A binder for this zinc/iron-chelating domain-containing protein from Planctomycetota faces a chemically mixed site. Acidic and basic side chains lie among histidines, small hydrophobic patches and exposed backbone, and each needs a suitable partner to repay the cost of shedding water.

The target sequence: MTRVLATQLLSPHLAPGRECGSCTACCSVLAIVELQKPQRRACDHLCRSGCGIYAARPASCREFHCLWLRGALDADESLRPDRLGVMFDHFVMAGSEESHLIAFELWPDAFDAPLVQSLLTELTQTRDVHLSYRDGRWSTLQH

The starting antibody Fv: VH: QVQLVESGAEVKKPGSSVKVSCKASGGTFNRLLISWVRQAPGRGLEWMGRFKPRKGTPNYAQNFPGRVTITADKSTSTVYMELRSLTSDDTAVYYCARINGDLGFDVWGQGTMVTVSS VL: AIRMTQSPSTLSASVGDRVTITCRASQTIGFFLAWYQQKPGKAPKLLIYDASILRSGVPSRFSGSGSGTEFTLTISSLQPDDFATYYCQQVNRLSPFTFGQGTRLEIK

A model of the two together, with the target as the first chain:
């Protein structure tokens, strides 16, 4: 049991050569139940060098890999969330088992950038992409 | 749970056409993305094209130029694949399958055997 | 189009053996790889998606690994029910979907 979970936590989804580096986008955007951190609130453990509790991160943080880390986007570091202004994630709807994406806006107007628009068009070819705006709005690009 | 049920087996003569149906149930038809895949006896899987019911748009594989038409009838939740100008090389089982984003083809029809012989 | 090449084309093994099937993509596909099992006269069945995630109901003896251009499917202890043909498929969102040519697993 524990060994199986640890094997899953060793990131079979992390693409070779991908790492967060200085990116902390998920620390600001995601809700983290273990820390009682709400969505879109900077984590109390953020510091100048990244996560202050990196070695002791909760399971939710250790298990999360954005679409860029998973190799779903090109290796170009301009597509890393902190440089693109957008973080992509994947989820599967319960019941229907449909695959969906969510795009989190990290900067004002980040979705308007030509590179981001091109990515959104590409990603929407085979699944819905849900846009989460910084101001709390949502919209959906249907496939 | 989405289910896909295909039409029955067909025997066709060279030069004719075949139209295979794929009826979807257990989901919302406009949310599906349907592919057609064929398999000649003893051979591998060959992708033929896909269809988006919500937009009414197909995309076709390049190895069937002008021979494949994929359409749908929303009122019966059915997608159709028509293959024209049949030859004996078109003898195969024809599958429809749901494309589920990055998960691949997670639901398949039972297959429709199409035999082309003189 | 992205070509998918499987090896070996045929594999003979005994019940209890550990078997490995390899799939190579002609260009990087990240983790966008699926594995299918097909038994004679049946439609293919999705086993693994995202290169390594088992679909619900798939026995834990199946595993997948790899990323980029090199991927493997492993069966840790072969069972009689595992006699089948296995296909990999790239599911890159902008490319025409393509399958590997298949690996037929025969039980000795």
């Amino acid at each position: 049991m524990t060994r199986v979970l640890a094997t899953q936590l060793l990131s079979p989804h992390l693409a070779p050569g991908r790492e967060c580096g200085s990116c902390t986008a998920c620390c600001s955007v995601l809700a983290i139940v273990e820390l009682q951190k709400p969505q879109r609130r900077a984590c109390d453990h953020l510091c100048r060098s990244g996560c202050g509790i990196y070695a002791a991160r909760p399971a939710s943080c250790r298990e999360f890999h954005c679409l860029w880390l998973r190799g779903a986007l090109d290796a170009d570091e301009s597509l890393r969330p902190d440089r693109l202004g957008v973080m992509f994630d994947h989820f599967v709807m319960a019941g229907s088992e449909e695959s969906h994406l969510i795009a989190f806006e990290l900067w004002p107007d980040a979705f308007d950038a030509p590179l981001v628009q091109s990515l959104l068009t590409e990603l929407t070819q085979t699944r819905d992409v849900h846009l989460s705006y910084r101001d709390g709005r949502w919209s959906t690009l249907q496939h | 749970q989405v289910q896909l049920v295909e039409s029955g087996a067909e025997v066709k003569k060279p030069g004719s056409s075949v139209k295979v149906s794929c009826k979807a149930s257990g989901g919302t038809f406009n949310r599906l993305l349907i592919s057609w895949v064929r398999q000649a006896p003893g051979r591998g899987l060959e992708w033929m094209g896909r269809f988006k019911p919500r937009k009414g748009t197909p995309n076709y594989a390049q190895n069937f130029p002008g021979r494949v038409t994929i359409t749908a009838d929303k009122s019966t939740s059915t997608v159709y694949m028509e293959l024209r100008s049949l030859t004996s090389d078109d003898t195969a089982v024809y599958y429809c399958a749901r494309i589920n984003g990055d998960l691949g083809f997670d639901v398949w029809g039972q297959g429709t055997m199409v035999t082309v012989s003189s | 189009a992205i070509r998918m090449t499987q090896s070996p084309s045929t594999l003979s093994a005994s019940v209890g053996d550990r078997v490995t099937i390899t799939c190579r993509a002609s260009q990087t596909i990240g983790f966008f790889l699926a594995w299918y099992q097909q038994k004679p006269g049946k439609a293919p069945k999705l086993l693994i998606y995202d290169a390594s995630i088992l679909r619900s109901g798939v026995p834990s003896r199946f595993s997948g690994s790899g990323s980029g251009t090199e991927f493997t499917l492993t069966i840790s202890s072969l069972q009689p029910d595992d006699f089948a043909t296995y296909y990999c498929q790239q599911v890159n969102r902008l490319s025409p979907f393509t399958f590997g040519q298949g690996t037929r697993l025969e039980i000795k």

Numbering runs sequentially along each chain. All structures and outcomes here are model predictions, and experiments might disagree. Each candidate makes one replacement in the best design so far, the incumbent, and is compared with it.

## Heavy K55R

Heavy Lys55, in CDR-H2, only grazes the target's His143. Given K55R, the model expects essentially unaltered binding. Arginine hydrogen-bonds to the backbone of target Gln142 and His143 and rests against His143. Bonds to a chain end that may be mobile perhaps add little, and lysine stays.

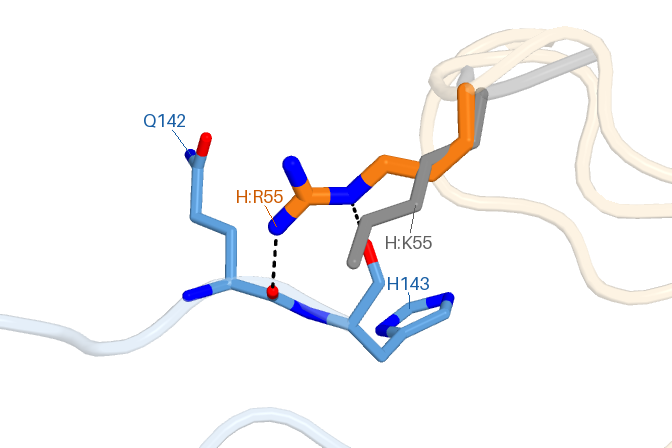
Heavy K55R beside target Gln142 and His143, with the old side chain gray, the new one orange and target residues blue. Only one of the repeated predictions is pictured each time, with dashes for its possible hydrogen bonds; a bond that most other predictions lack is treated as absent in the text.

## Light F31Y

Light Phe31, in CDR-L1, lies against target His13, Leu14, Ala15 and Arg70. In the predictions, F31Y neither helps nor hurts binding. Tyrosine keeps much of the packing and hydrogen-bonds to the backbone of His13 and Leu14, which may merely repay the cost of desolvating its hydroxyl. The incumbent stands.

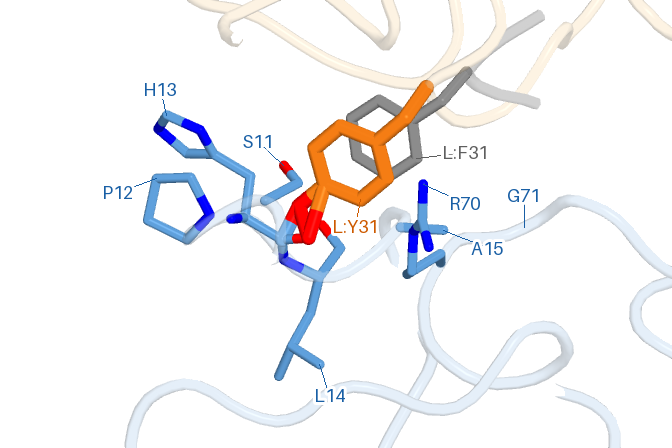
Light F31Y with target His13, Leu14, Ala15 and Arg70.

## Heavy N100G

Heavy Asn100, in CDR-H3, hydrogen-bonds to the backbone of target Glu97 and Ser99 and leans on Glu98. With N100G installed, the antibody is predicted to be a far inferior binder, and the change is dropped. No reliable pose emerges. Glycine plausibly both removes an anchor and loosens the loop.

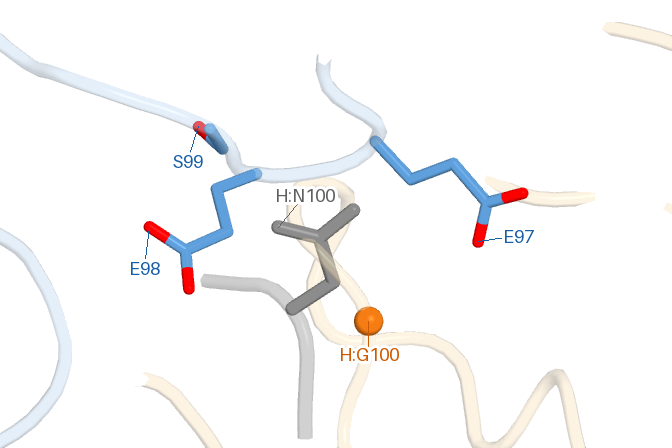
Heavy N100G with target Glu97, Glu98 and Ser99.

## Heavy G101F

Next door, heavy Gly101 brushes target Ser99, Thr126 and Arg127. Binding-wise, the G101F variant is predicted to be impaired. The model cannot place it confidently, so any explanation is tentative: the ring may not fit, or the loop may need glycine's backbone freedom. Glycine remains.

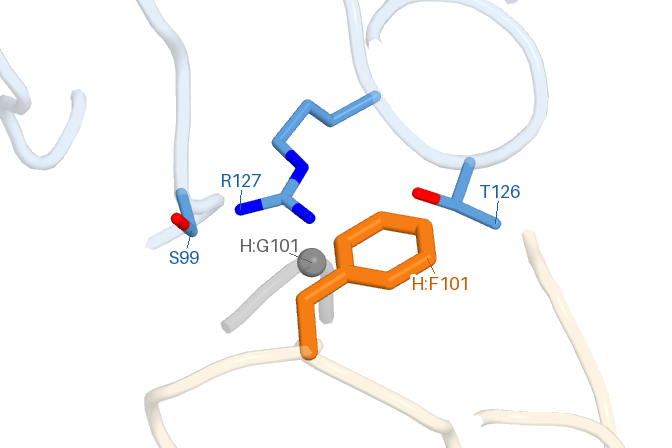
Heavy G101F with target Ser99, Thr126 and Arg127.

## Heavy L33I

Heavy Leu33, in CDR-H1, sits against target Thr126. Given L33I, the model expects improved binding, and this candidate becomes the incumbent.

Isoleucine keeps Thr126 and also reaches His143. Heavy Ile99 now packs against Thr126, and heavy Gly101 forms a main-chain hydrogen bond with it, while light Phe31 trades target Leu14 for Gly71. Moving the side chain's branch nearer the backbone seems to let the heavy loops settle more closely around the threonine.

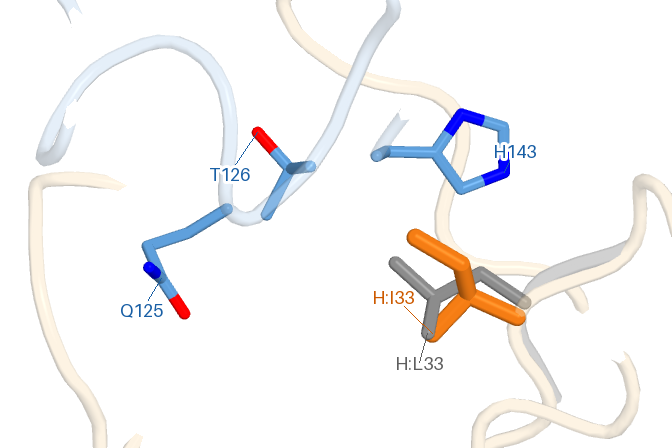
Heavy L33I with target Gln125, Thr126 and His143.

## Heavy R31Y

Heavy Arg31, in CDR-H1, forms salt bridges with target Glu98 and Asp128, and its backbone hydrogen-bonds to His143. Evaluated by the model, R31Y hurts binding badly and is discarded. There is no dependable pose, but a neutral ring would leave those carboxylates without their positive partner, a likely cause.

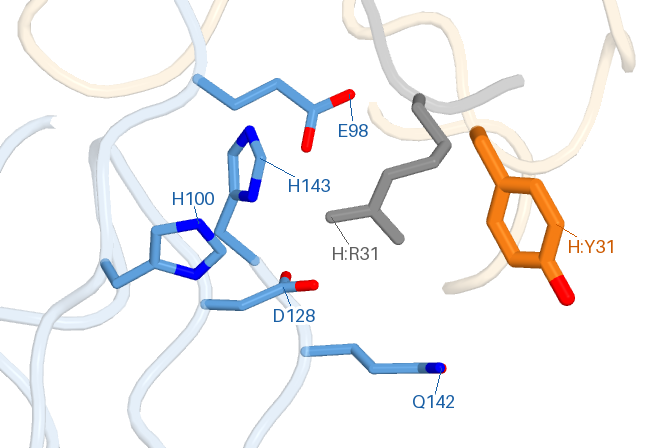
Heavy R31Y with target Glu98, Asp128 and His143.

## Light S52P

Light Ser52, in CDR-L2, makes glancing contact with target His13. With S52P installed, the antibody should be an equivalent binder, by the model's estimate. Proline touches His13 just as lightly, so little seems to be at stake in this design. Serine is kept.

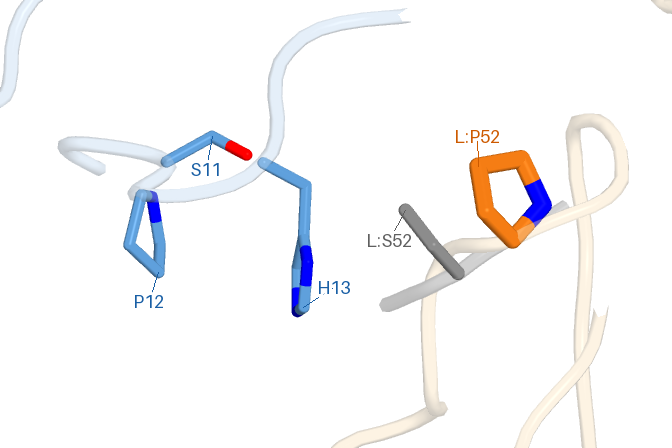
Light S52P with target Ser11, Pro12 and His13.

## Heavy N100R

This candidate returns to heavy Asn100 and its bonds to the target backbone at Glu97 and Ser99. Predicted binding for the N100R variant is severely impaired, with no trustworthy pose, and asparagine stays. Nearby glutamates might seem to invite arginine. Taken with the glycine result, though, this suggests that the position needs a short polar group at the right distance from the backbone.

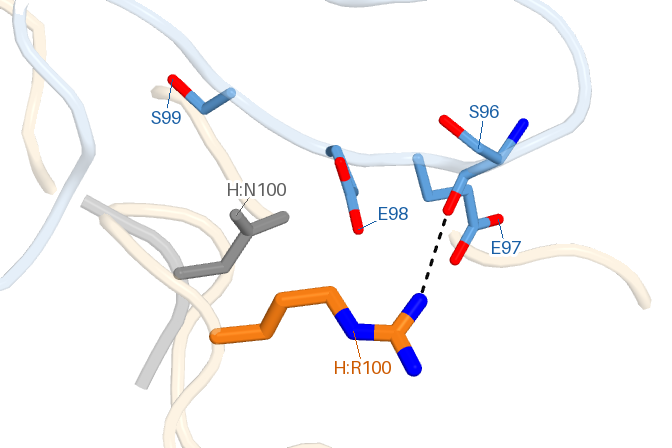
Heavy N100R with target Ser96, Glu97, Glu98 and Ser99.

## Light R93H

Light Arg93, in CDR-L3, packs and forms a salt bridge with target Glu122. Given R93H, the model expects much the same binding. Histidine gives up the salt bridge but lies against Glu122 and Leu123. Elsewhere, heavy Arg98 loses a hydrogen bond to the backbone of target Ser96, and light Phe31 shifts back toward Leu14. The changes may offset one another, and the incumbent holds.

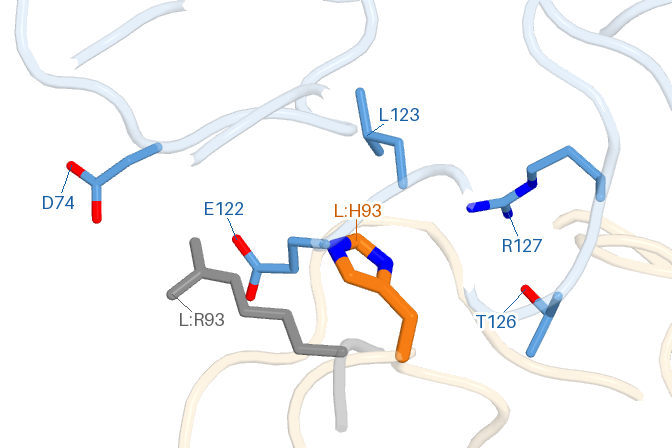
Light R93H with target Glu122 and Leu123.

## Heavy K52D

Heavy Lys52, in CDR-H2, hydrogen-bonds to the backbone of target Gln125. When evaluated, K52D greatly hurts predicted binding and is set aside. No convincing pose results. Lysine presumably donates its bond to a carbonyl oxygen, which a short, negative aspartate would tend to repel.

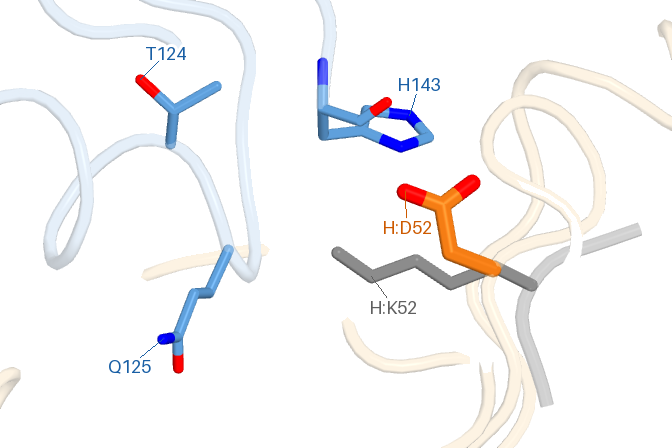
Heavy K52D with target Thr124, Gln125 and His143.

## Light F31N

In the incumbent, light Phe31 rests on target Ala15, Arg70 and Gly71. With F31N installed, the antibody is predicted to be a superior binder, and it takes over as incumbent.

Asparagine hydrogen-bonds to the backbone of Arg70, makes a main-chain bond with Gly71, and packs against Gly71 and Ala72. Tyrosine also offered hydrogen bonds without a gain, so polarity alone is an unlikely explanation. The smaller side chain probably lets CDR-L1 nestle against this stretch of backbone.

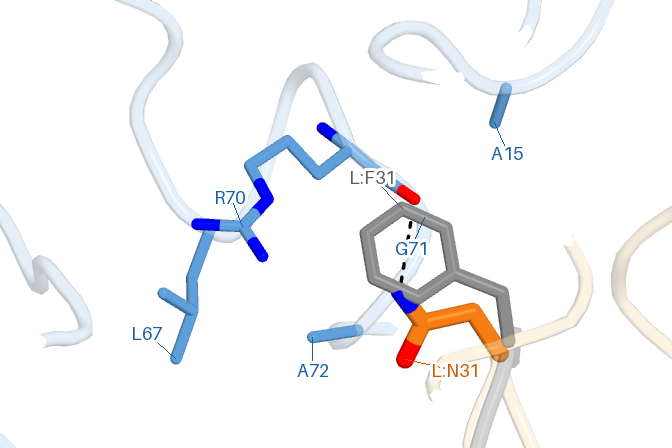
Light F31N with target Ala15, Arg70, Gly71 and Ala72.

## Heavy R54S

Heavy Arg54, in CDR-H2, packs and hydrogen-bonds with target Gln142 and bonds to the backbone of His143. Binding-wise, the R54S variant is modelled as about unchanged. Yet serine makes no lasting contact, and light Leu94 loses its touch on target Gln125. As at heavy 55, bonds to the target's tail appear to count for little. Arginine stays.

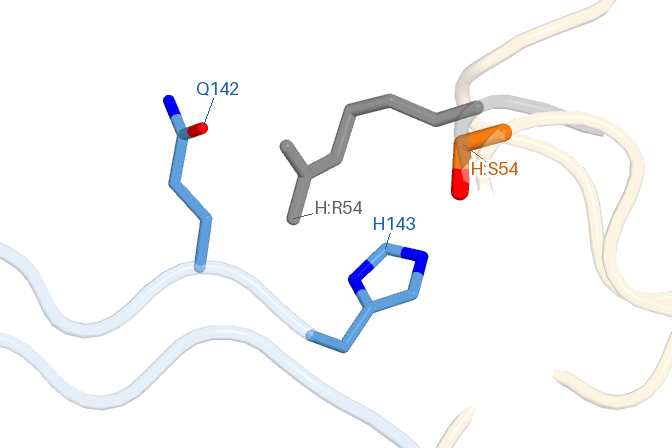
Heavy R54S with target Gln142 and His143.

## Light G30S

Light Gly30, in CDR-L1, skims target Gly71 and Ala72. Given G30S, the model expects no real change in binding. Serine rests against Ala72, a contact perhaps too small to matter, and is not adopted.

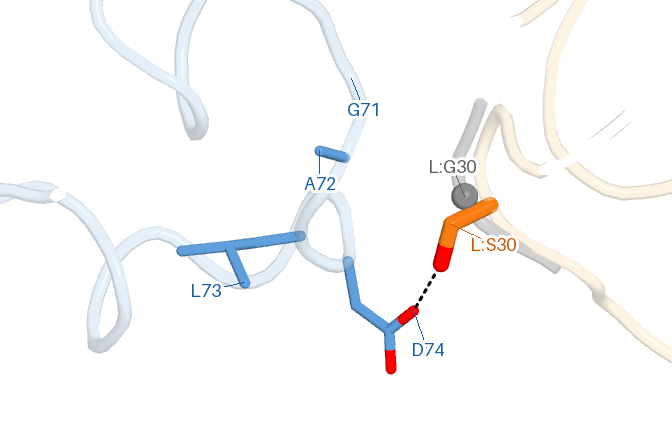
Light G30S with target Gly71 and Ala72.

## Light Y49T

Light Tyr49, a framework residue, only just reaches target His90. In the computed evaluation, Y49T neither helps nor hurts binding, so tyrosine remains. Threonine has no persistent target contact. Heavy Asp102 loses its contacts with target His90 and Ser99, while heavy Leu103 gains Ser99 and light Ile53 gains Leu9 and Ser11, in what looks like an even trade.

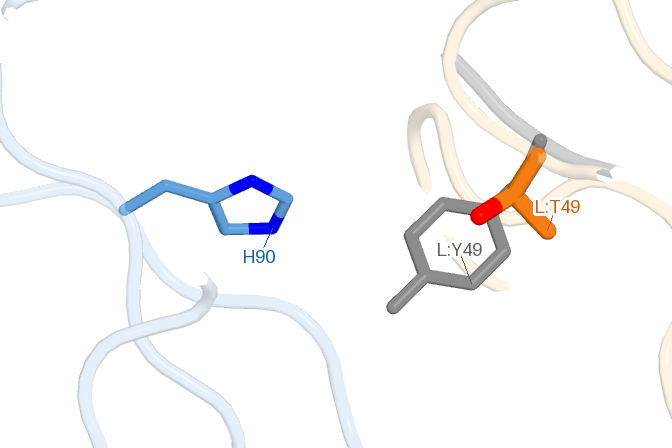
Light Y49T with target His90.

## Light R93G

Light Arg93 still forms its salt bridge with target Glu122. With R93G installed, the antibody is expected to be a comparable binder, although glycine merely grazes Glu122, Gln125 and Thr126. Since histidine is tolerated too, the bridge probably contributes little, as is common for charge pairs exposed to water. The incumbent is retained.

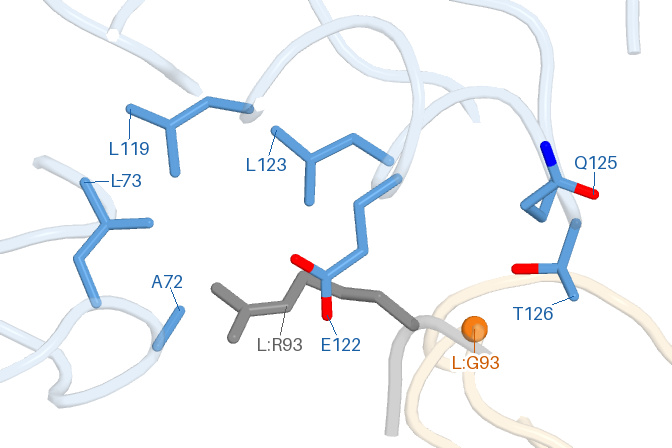
Light R93G with target Glu122, Gln125 and Thr126.

## Heavy K52E

Heavy Lys52, bonded to the backbone of target Gln125, now gives way to glutamate. The K52E variant's predicted binding is heavily impaired, no credible pose is found, and lysine stays. Extra reach does not rescue an acid here, which points to the reversed charge or the missing hydrogen-bond donor.

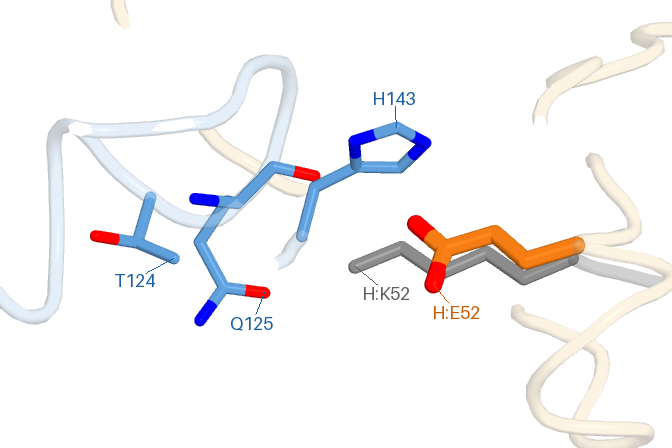
Heavy K52E laid onto the earlier design's pose, with target Thr124, Gln125 and His143.

## Light I53Y

Light Ile53, in CDR-L2, is in faint contact with target Pro12 and Arg70. Given I53Y, the model expects improved binding, making this the new incumbent.

Tyrosine packs against His13 and Arg70 and hydrogen-bonds to Arg70, against which light Asn31 now also packs. A broad ring with a polar tip suits histidine and arginine, and it likely fills space that isoleucine left open.

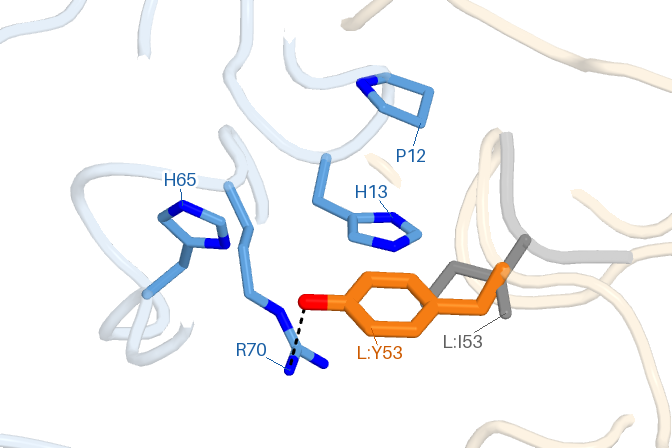
Light I53Y with target Pro12, His13, His65 and Arg70.

## What this target wants

The best design overall carries heavy L33I and light F31N/I53Y. It is predicted to bind far better than the start, though the modelled interface is only moderately confident.

Its sequence: VH: QVQLVESGAEVKKPGSSVKVSCKASGGTFNRLIISWVRQAPGRGLEWMGRFKPRKGTPNYAQNFPGRVTITADKSTSTVYMELRSLTSDDTAVYYCARINGDLGFDVWGQGTMVTVSS VL: AIRMTQSPSTLSASVGDRVTITCRASQTIGNFLAWYQQKPGKAPKLLIYDASYLRSGVPSRFSGSGSGTEFTLTISSLQPDDFATYYCQQVNRLSPFTFGQGTRLEIK

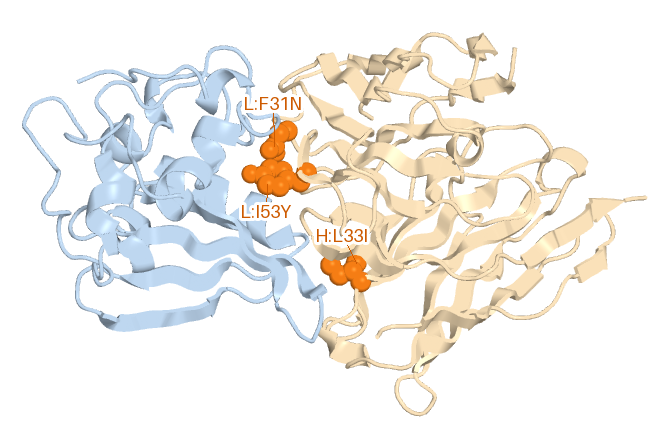
The final complex, with the target pale blue, the binder pale orange and side chains that differ from the start as orange spheres.

On the heavy chain, the predictions favor a positive Arg31 facing target Glu98 and Asp128, a Lys52 donor for the Gln125 backbone, and a compact Asn100 for the backbone of Glu97 and Ser99. Around target Thr126, they favor the close fit of heavy Ile33 and a small Gly101.

On the light chain, they favor a small, polar Asn31 along target Arg70 to Ala72 and an aromatic Tyr53 against His13 and Arg70. Light Asp50 and heavy Asp102 also form salt bridges with Arg70, though neither was varied. Heavy 54 and 55 and light 30, 49, 52 and 93 tolerate the replacements tried, without a predicted gain.

The predictions argue against acids at heavy 52, trading the charge at heavy 31 for a ring, bulk at heavy 101, and stripping or greatly lengthening the side chain at heavy 100.